Mutating a minibinder against a WGR domain-containing protein

The target is a WGR domain-containing protein from Pseudomonadota.

Target sequence: MLKLYKLSDGGGQYWETWEEASGVHRVHWGELGTIGESRIVRSTLFSKAEAQIQKEIDSLVPIGFLPIEPEDHAILMIEYAIEGMGSESDLRKRHALEDRMNETLGWSGLGACDGGSIGSGTMEVCNFVVSFELAKRAIEADLAGTEFADYTRIYCEGADDESLSPERAPE

Starting binder sequence: DERRRFYLLVRGQGRLIEVDAASVREGGFFRRVRELAARFDVEFYPDSLSDAEVLEALREAYERRR

Predicted complex (target, then binder):
């Protein structure tokens, strides 16, 4: 799996690829926070799928697409109130939300769910995202009207939500 | 399966943290573990826990005086 980004103030573009099955690769791209587009890449008589994908990567790097390091992601937390240390139904809800966040953030190029926590009156889902503000908006829109809409807050853990800055662009 | 989870009990906070093993390769797991272990008494569980085991670990941590 490889994810590349070309970031700008308040937005950007993503391009990613992964192997869905042996010899079957998906390429997925778009504007950050949108579903974007995808296609399947398979080997042909004249070109292996991996070579076709590498050719596309080679065309993206010169125009400013880069990987983003884990330490350059923002940690976005979605917090819920629970009673005491929680229940099995709380854990099932949190795990369902973790799966949902992987889908929502992944298909919009914004990031992925890292897991969560439970105890002491709260449970939280932890997400690594490339833009806190874009991810927060996407999550609020996705969760509205669902069983997950009762979060108490969505916040950036630690320092700020390290939006990507020019210092991380390639030289 | 690369979707294994890791579990950290934060005793002083009465809180159990689940981290996706995929984020270990991305460095997220080590970032969280290091930050938590620097500030709190953390017990690491190398094996997967069921929901019942998670709740039991939390009850034991909250009620015990170790």

Every structure and binding outcome here is a prediction, and none has been checked by experiment.

1. Problem: The binder's Arg31 rests against target Ile75, while its Ala57 has no steady target contact. What do R31P and A57I do? Solution: Predicted binding is essentially unchanged, so the starting binder remains the parent sequence. Neither new residue holds a contact, which suggests that touching target Ile75 is dispensable.

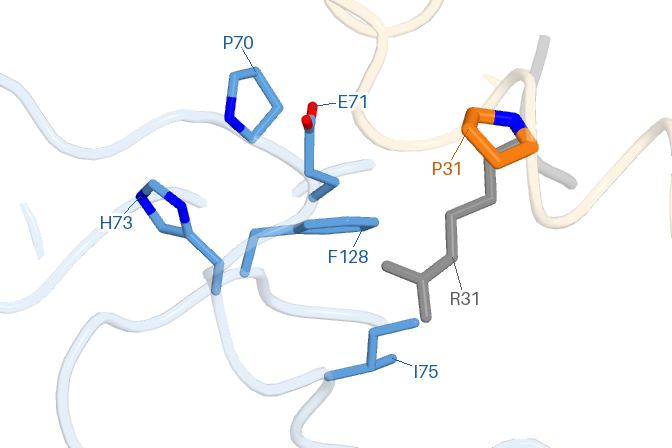
R31P near target Ile75 and Phe128, with the old side chain gray, the new one orange and target residues blue. Here and below, any dashes link polar atoms that lie close in one sampled model; the description keeps to bonds found in a majority of the models.

2. Problem: What if R31L comes with L55A, shortening a helical leucine that lies against target Ser87, Glu88 and Leu91? Solution: This candidate is expected to be a weaker binder and is dropped. It cannot be placed reliably on the target. Since position 31 tolerates proline, lost hydrophobic packing at 55 is the likelier cause.

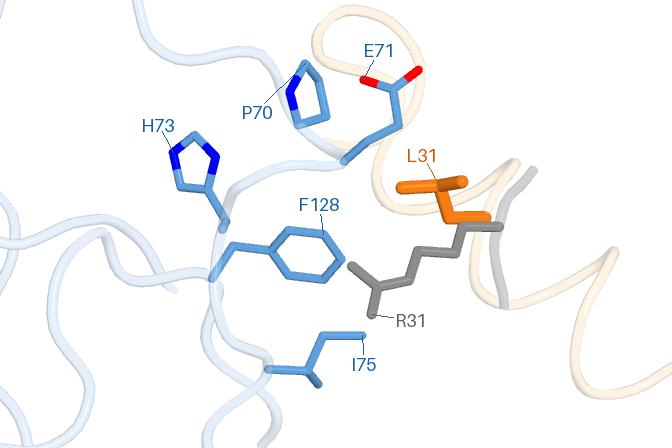
R31L near target His73, Ile75 and Phe128.

3. Problem: Binder Arg5 forms a salt bridge with target Glu98, close to target Arg94. How does R5N fare alongside R31E? Solution: The calculation disfavors the pair. Neither new residue keeps a target contact, and the binder shifts. Losing the salt bridge may be responsible, though the charge reversal at 31 could contribute.

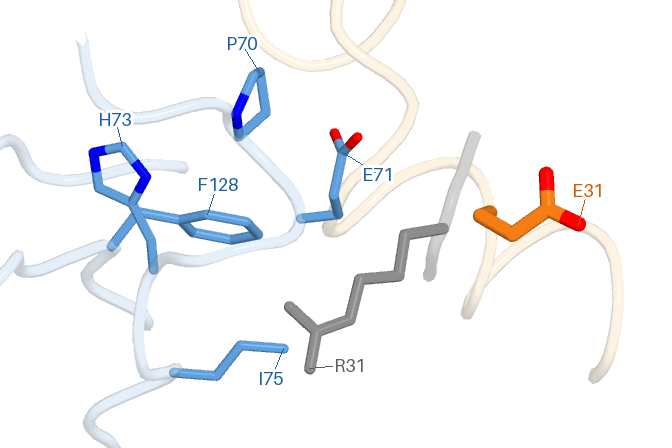
R31E near target Glu71, His73 and Ile75.

4. Problem: Binder Asp20 shares a backbone hydrogen bond with target Asp114, and binder Glu26 grazes target Pro70. What follows from D20L and E26A? Solution: The prediction is about level, and the parent sequence stays. Leu20 keeps the bond and adds packing against target Cys113, Asp114 and Gly115, with no evident net benefit.

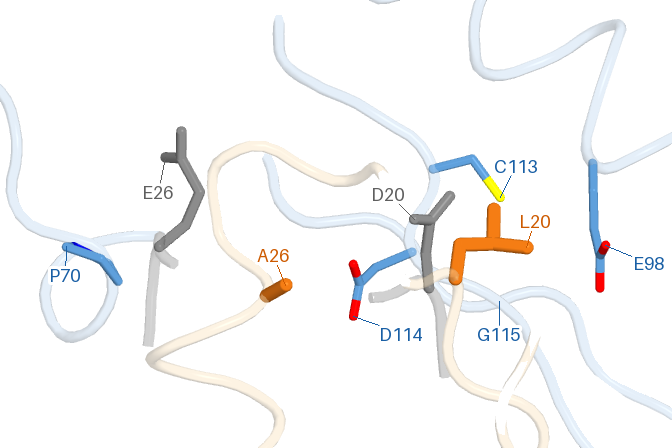
D20L and E26A with target Pro70, Cys113, Asp114 and Gly115.

5. Problem: In the binder's loops, Arg4 has no steady target partner, and Gln13 hydrogen-bonds through its backbone to target Ser120. What about R4G with Q13L? Solution: Predicted binding is reduced. No dependable bound arrangement emerges, so contacts cannot tell us which mutation matters.

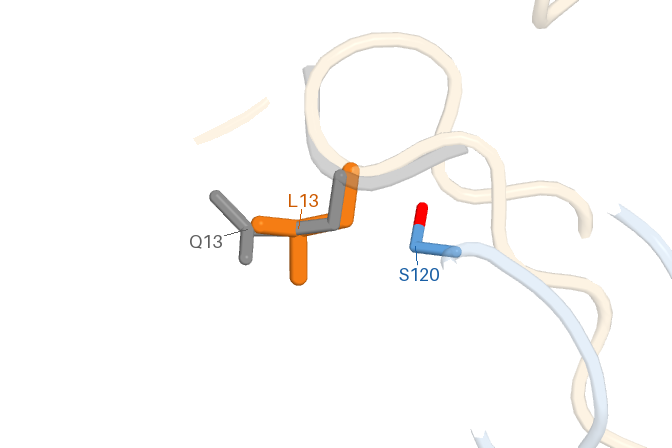
Q13L beside target Ser120.

6. Problem: Binder Asp20 bonds to the backbone of target Asp114, and binder Tyr62 leans on target Met85. Where do D20P and Y62E lead? Solution: The candidate comes out far ahead in the prediction and becomes the parent sequence. Pro20, lacking an amide hydrogen, trades the bond for packing against target Asp114, while Glu62 has no steady contact. Proline may stiffen the binder's second strand in a useful shape, but the contacts do not explain the gain, and neither mutation is tested alone.

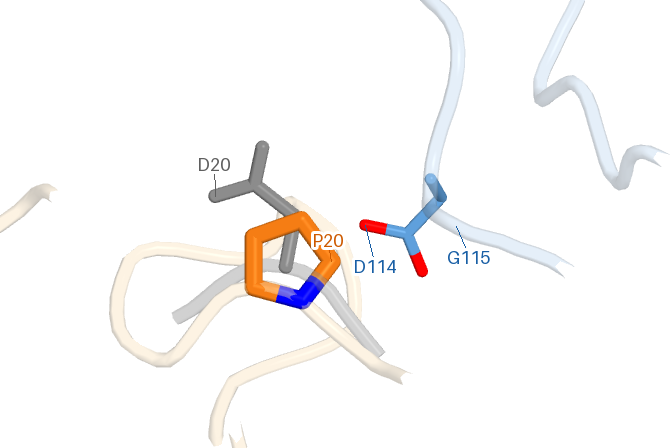
D20P beside target Asp114 and Gly115.

7. Problem: Binder Arg15 hydrogen-bonds to target Ser117, Gly119 and Thr122 and lies against target Ile118. What happens when R15Q joins R5N, at the salt bridge to target Glu98? Solution: A much weaker binder is expected. The bridge disappears and the binder moves, with Gln15 still bonding to target Gly119 and Thr122 but leaving Ser117. Both shorter, neutral side chains may contribute.

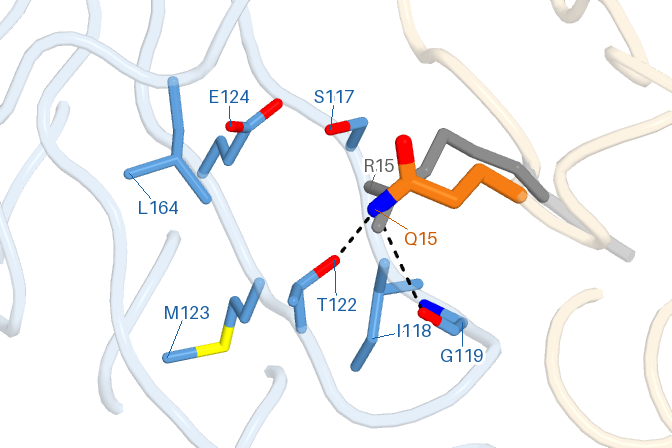
R15Q with target Ser117, Ile118, Gly119 and Thr122.

8. Problem: Binder Ile17 touches target Ser117, and binder Val24 has no lasting contact. Do I17F and V24K matter? Solution: The calculation shows no clear preference, and neither is kept. Phe17 touches the same serine and Lys24 finds no partner, so position 17 seems to accept extra bulk without profiting from it.

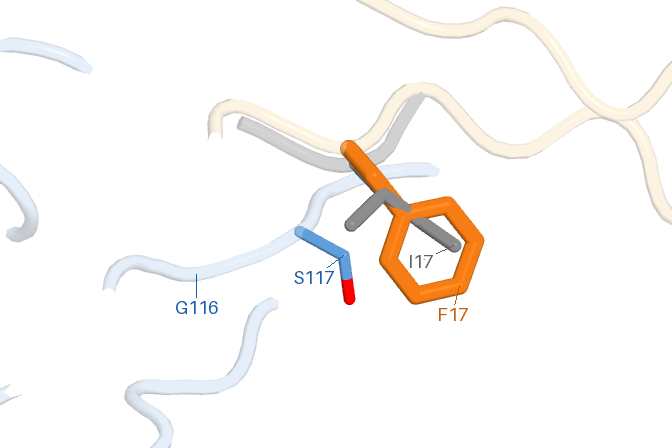
I17F beside target Gly116 and Ser117.

9. Problem: Binder Leu16 pairs backbone to backbone with target Ile118, while binder Gly12 makes no steady contact. How do G12H and L16V fare? Solution: They are computed to be highly unfavorable, leaving no trustworthy placement. Valine can make the same backbone bond, so the cause may be side-chain shape or the loss of a flexible loop glycine.

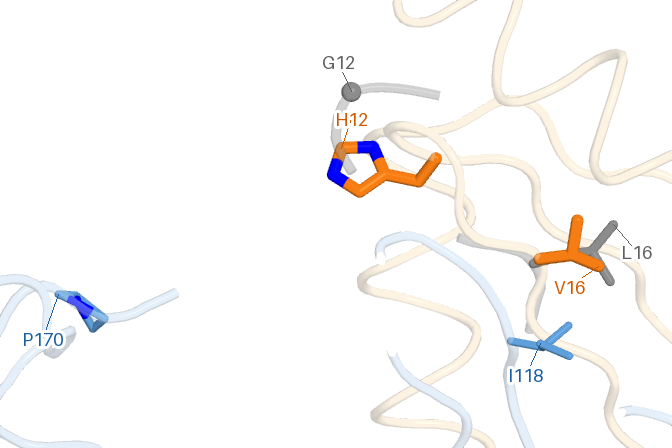
L16V and G12H with target Ile118 and Pro170.

10. Problem: The backbone of binder Gly14 bonds to target Ser120, and binder Ile17 meets target Ser117. What do G14P and I17L bring? Solution: Predicted binding is greatly reduced. Pro14 keeps the bond and reaches target Met85, but Leu17 only brushes the target strand. The binder shifts, separating its Arg5 from target Glu98 and its Val54 from target Leu91. That displacement may explain the loss, without implicating either mutation alone.

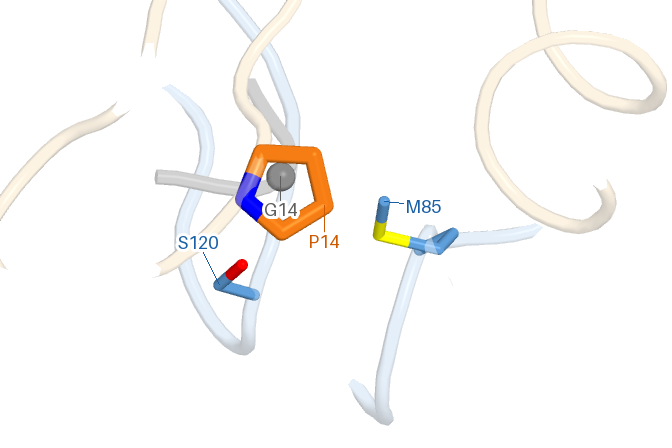
G14P with target Met85 and Ser120.

11. Problem: Binder Leu58 sits against target Met85 and Ile118. What if L58I accompanies R15Q, at the arginine bonded to target Ser117, Gly119 and Thr122? Solution: The candidate falls far behind in the prediction. Ile58 keeps both partners, and Gln15 bonds to all three, though it no longer packs against target Ser117 and Ile118. Arginine's length or charge may supply something that hydrogen bonds alone do not.

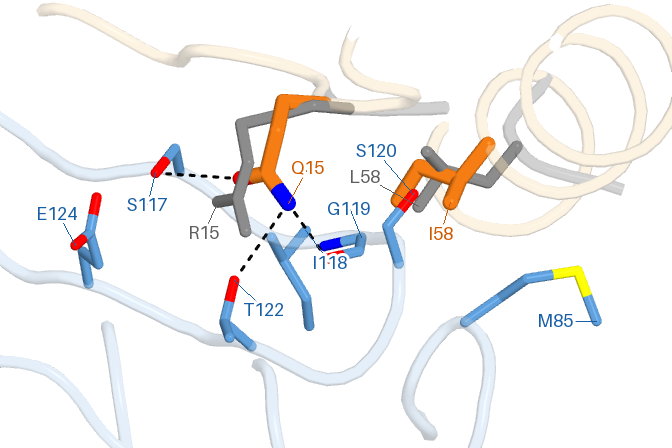
R15Q and L58I with target Met85, Ser117, Ile118 and Thr122.

12. Problem: Binder Arg15 and Leu16 both engage the strand around target Ile118. What is the effect of R15L with L16A? Solution: The calculation strongly disfavors them and finds no convincing bound position. Leucine cannot reproduce arginine's side-chain hydrogen bonds, a plausible cause, although shrinking residue 16 may also hurt.

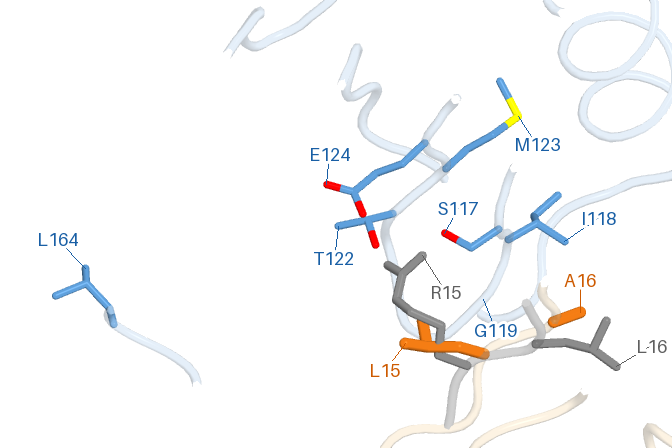
R15L and L16A with target Ser117, Ile118, Gly119 and Thr122.

13. Problem: Binder Arg11 has no steady target contact and shares a loop with Gly14, which bonds to target Ser120. What about R11P with G14P? Solution: Predicted binding is improved, and this becomes the parent sequence. Pro14 retains the bond and settles against target Met85, as does binder Glu62, while Pro11 has no lasting contact. The ring suits methionine's nonpolar side chain, and two prolines may preorganize the loop. Given candidate 10, the effect of G14P may depend on its companions.

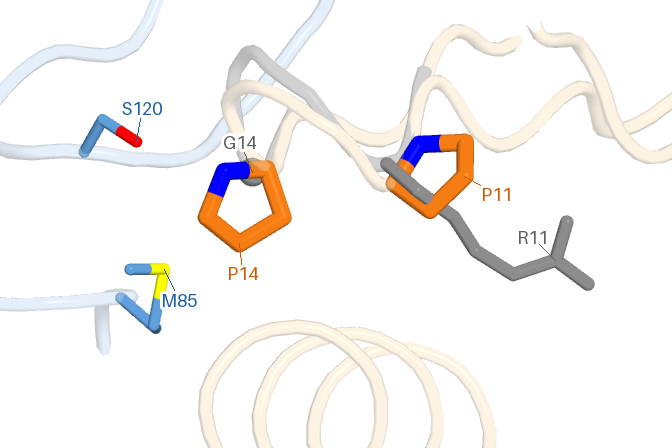
G14P and R11P with target Met85 and Ser120.

14. Problem: Binder Gln13 and Leu16 make backbone bonds to target Ser120 and Ile118, respectively. How do Q13M and L16Q fare? Solution: This is expected to be a far weaker binder. Met13 merely skims its partner. Gln16 keeps its bond and adds one to target Arg94, but binder Glu18 stops packing there and binder Arg5 loses target Glu98. A polar residue at 16 may disturb this charged cluster.

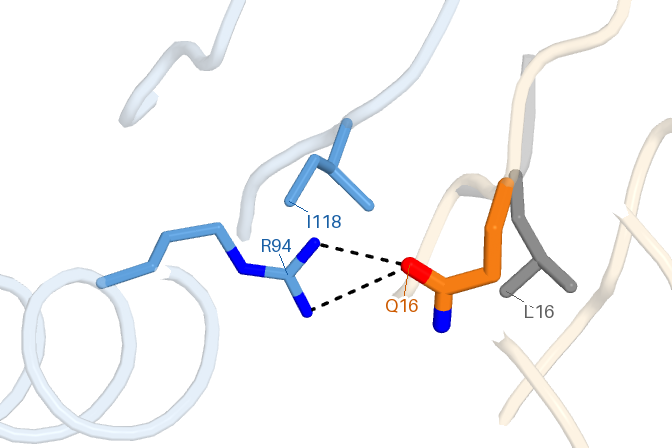
L16Q with target Arg94 and Ile118.

15. Problem: Binder Arg15 stretches along target Ser117 to Gly119 and bonds to target Thr122, whereas binder Leu36 has no steady contact. What do R15L and L36M do? Solution: Predicted binding drops sharply. Leu15 touches only target Gly119, Met36 gains no partner, and the binder shifts. Loss of the arginine's network is the likeliest explanation.

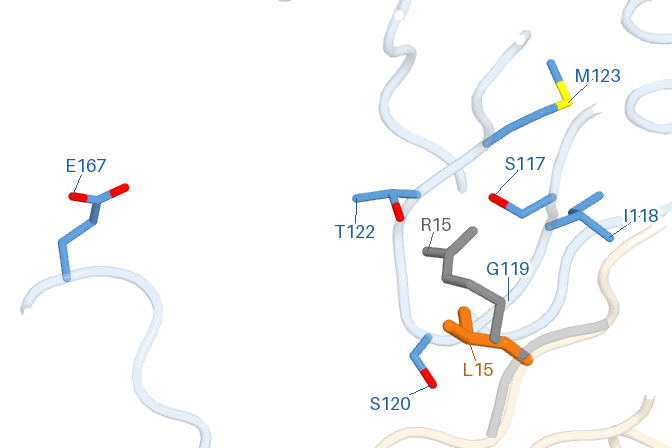
R15L with target Ser117, Ile118, Gly119 and Thr122.

16. Problem: Binder Ile17 rests on target Ser117, and binder Phe40 has no regular target partner. Where do I17L and F40P lead? Solution: The candidate roughly ties in the prediction and is not adopted. Leu17 keeps the contact and Pro40 makes none. Leucine is tolerated here even with Pro14 present, so the loss in candidate 10 appears to depend on context.

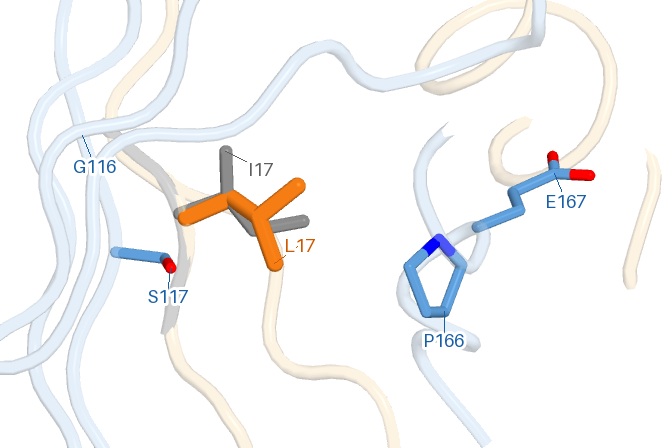
I17L beside target Gly116 and Ser117.

17. Problem: Binder Ser23 lightly touches target Asp114. What if S23P comes with R15P, at the arginine lying along target Ser117 to Gly119? Solution: The pair is computed to be very unfavorable, with no reliable docked arrangement. Proline at 15 removes the side-chain hydrogen bonds and probably distorts the strand, while Pro23 could also strain its helix.

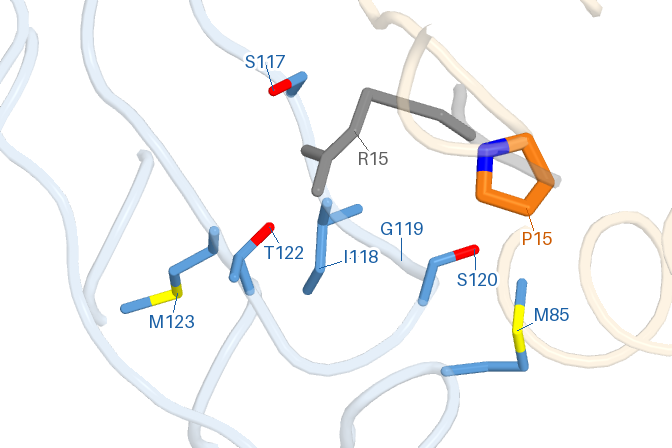
R15P with target Ser117, Ile118, Gly119 and Thr122.

18. Problem: Binder Glu18 forms a salt bridge with target Arg94 and hydrogen bonds with target His95 and Gly116, while binder Glu35 lacks a steady contact. What follows from E18R and E35I? Solution: The calculation disfavors this candidate. Arg18 keeps the backbone bond to target Gly116 but now pairs with target Glu98, and Ile35 grazes target Leu164. The binder shifts, its Arg5 switching to target Asp114. The original charge pairing seems a better match.

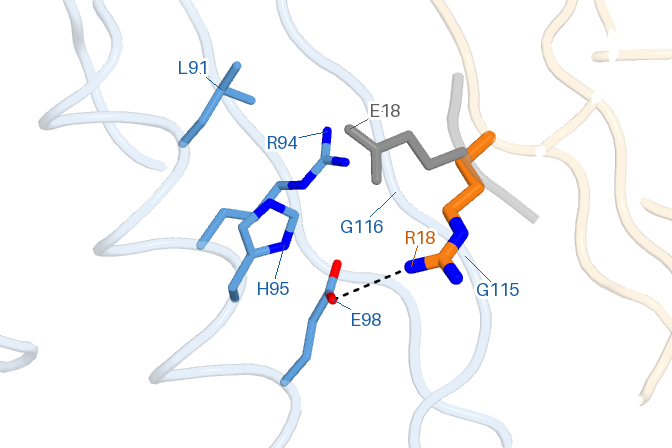
E18R with target Arg94, His95, Glu98 and Gly116.

19. Problem: Binder Leu16 pairs with target Ile118, and binder Pro20 rests against target Asp114. How do L16Q and P20Y fare? Solution: They come out behind in the prediction. Tyr20 restores the backbone bond to target Asp114 and bonds to target Glu98, while Gln16 again bonds to target Arg94. Binder Arg5 loses its salt bridge, so the new bonds may compete with a more useful pairing.

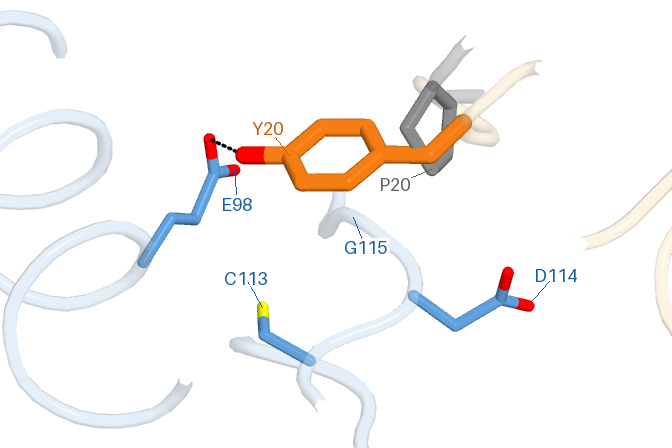
P20Y with target Glu98, Cys113, Asp114 and Gly115.

The best design is candidate 13, carrying R11P, G14P, D20P and Y62E. It is expected to be a much stronger binder than the start, and its interface is predicted with confidence.

Final binder sequence: DERRRFYLLVPGQPRLIEVPAASVREGGFFRRVRELAARFDVEFYPDSLSDAEVLEALREAEERRR

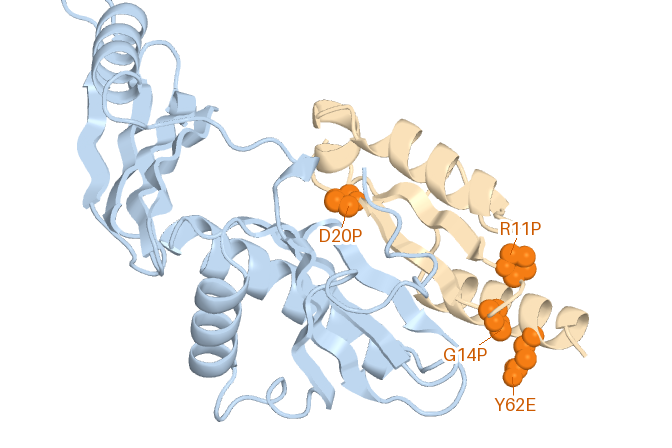
The final complex, with the target pale blue, the binder pale orange and side chains that differ from the start as orange spheres.

What does this target want from a binder? The predictions favor a strand whose residues 16 and 18 pair with the backbone of target Ile118 and Gly116. On that strand they favor a long, hydrogen-bonding Arg15 reaching target Ser117, Gly119 and Thr122, leucine at 16, and an acidic Glu18 facing target Arg94 and His95. Nearby, binder Arg5 complements target Glu98. The binder's nonpolar Val54 and Leu55 cover target Leu91, and its Leu58 covers target Met85 and Ile118.

The calculations also favor prolines at binder positions 11 and 14 together, and Pro20 together with Glu62. Position 17 can accept other hydrophobic residues, depending on context. The predictions argue against replacing binder Arg15 or Leu16, neutralizing Arg5, reversing the charge at 18, shrinking Leu55 or making position 13 hydrophobic, although each warning rests on paired mutations. Extra contacts alone do not ensure better predicted binding, particularly when they displace existing salt bridges.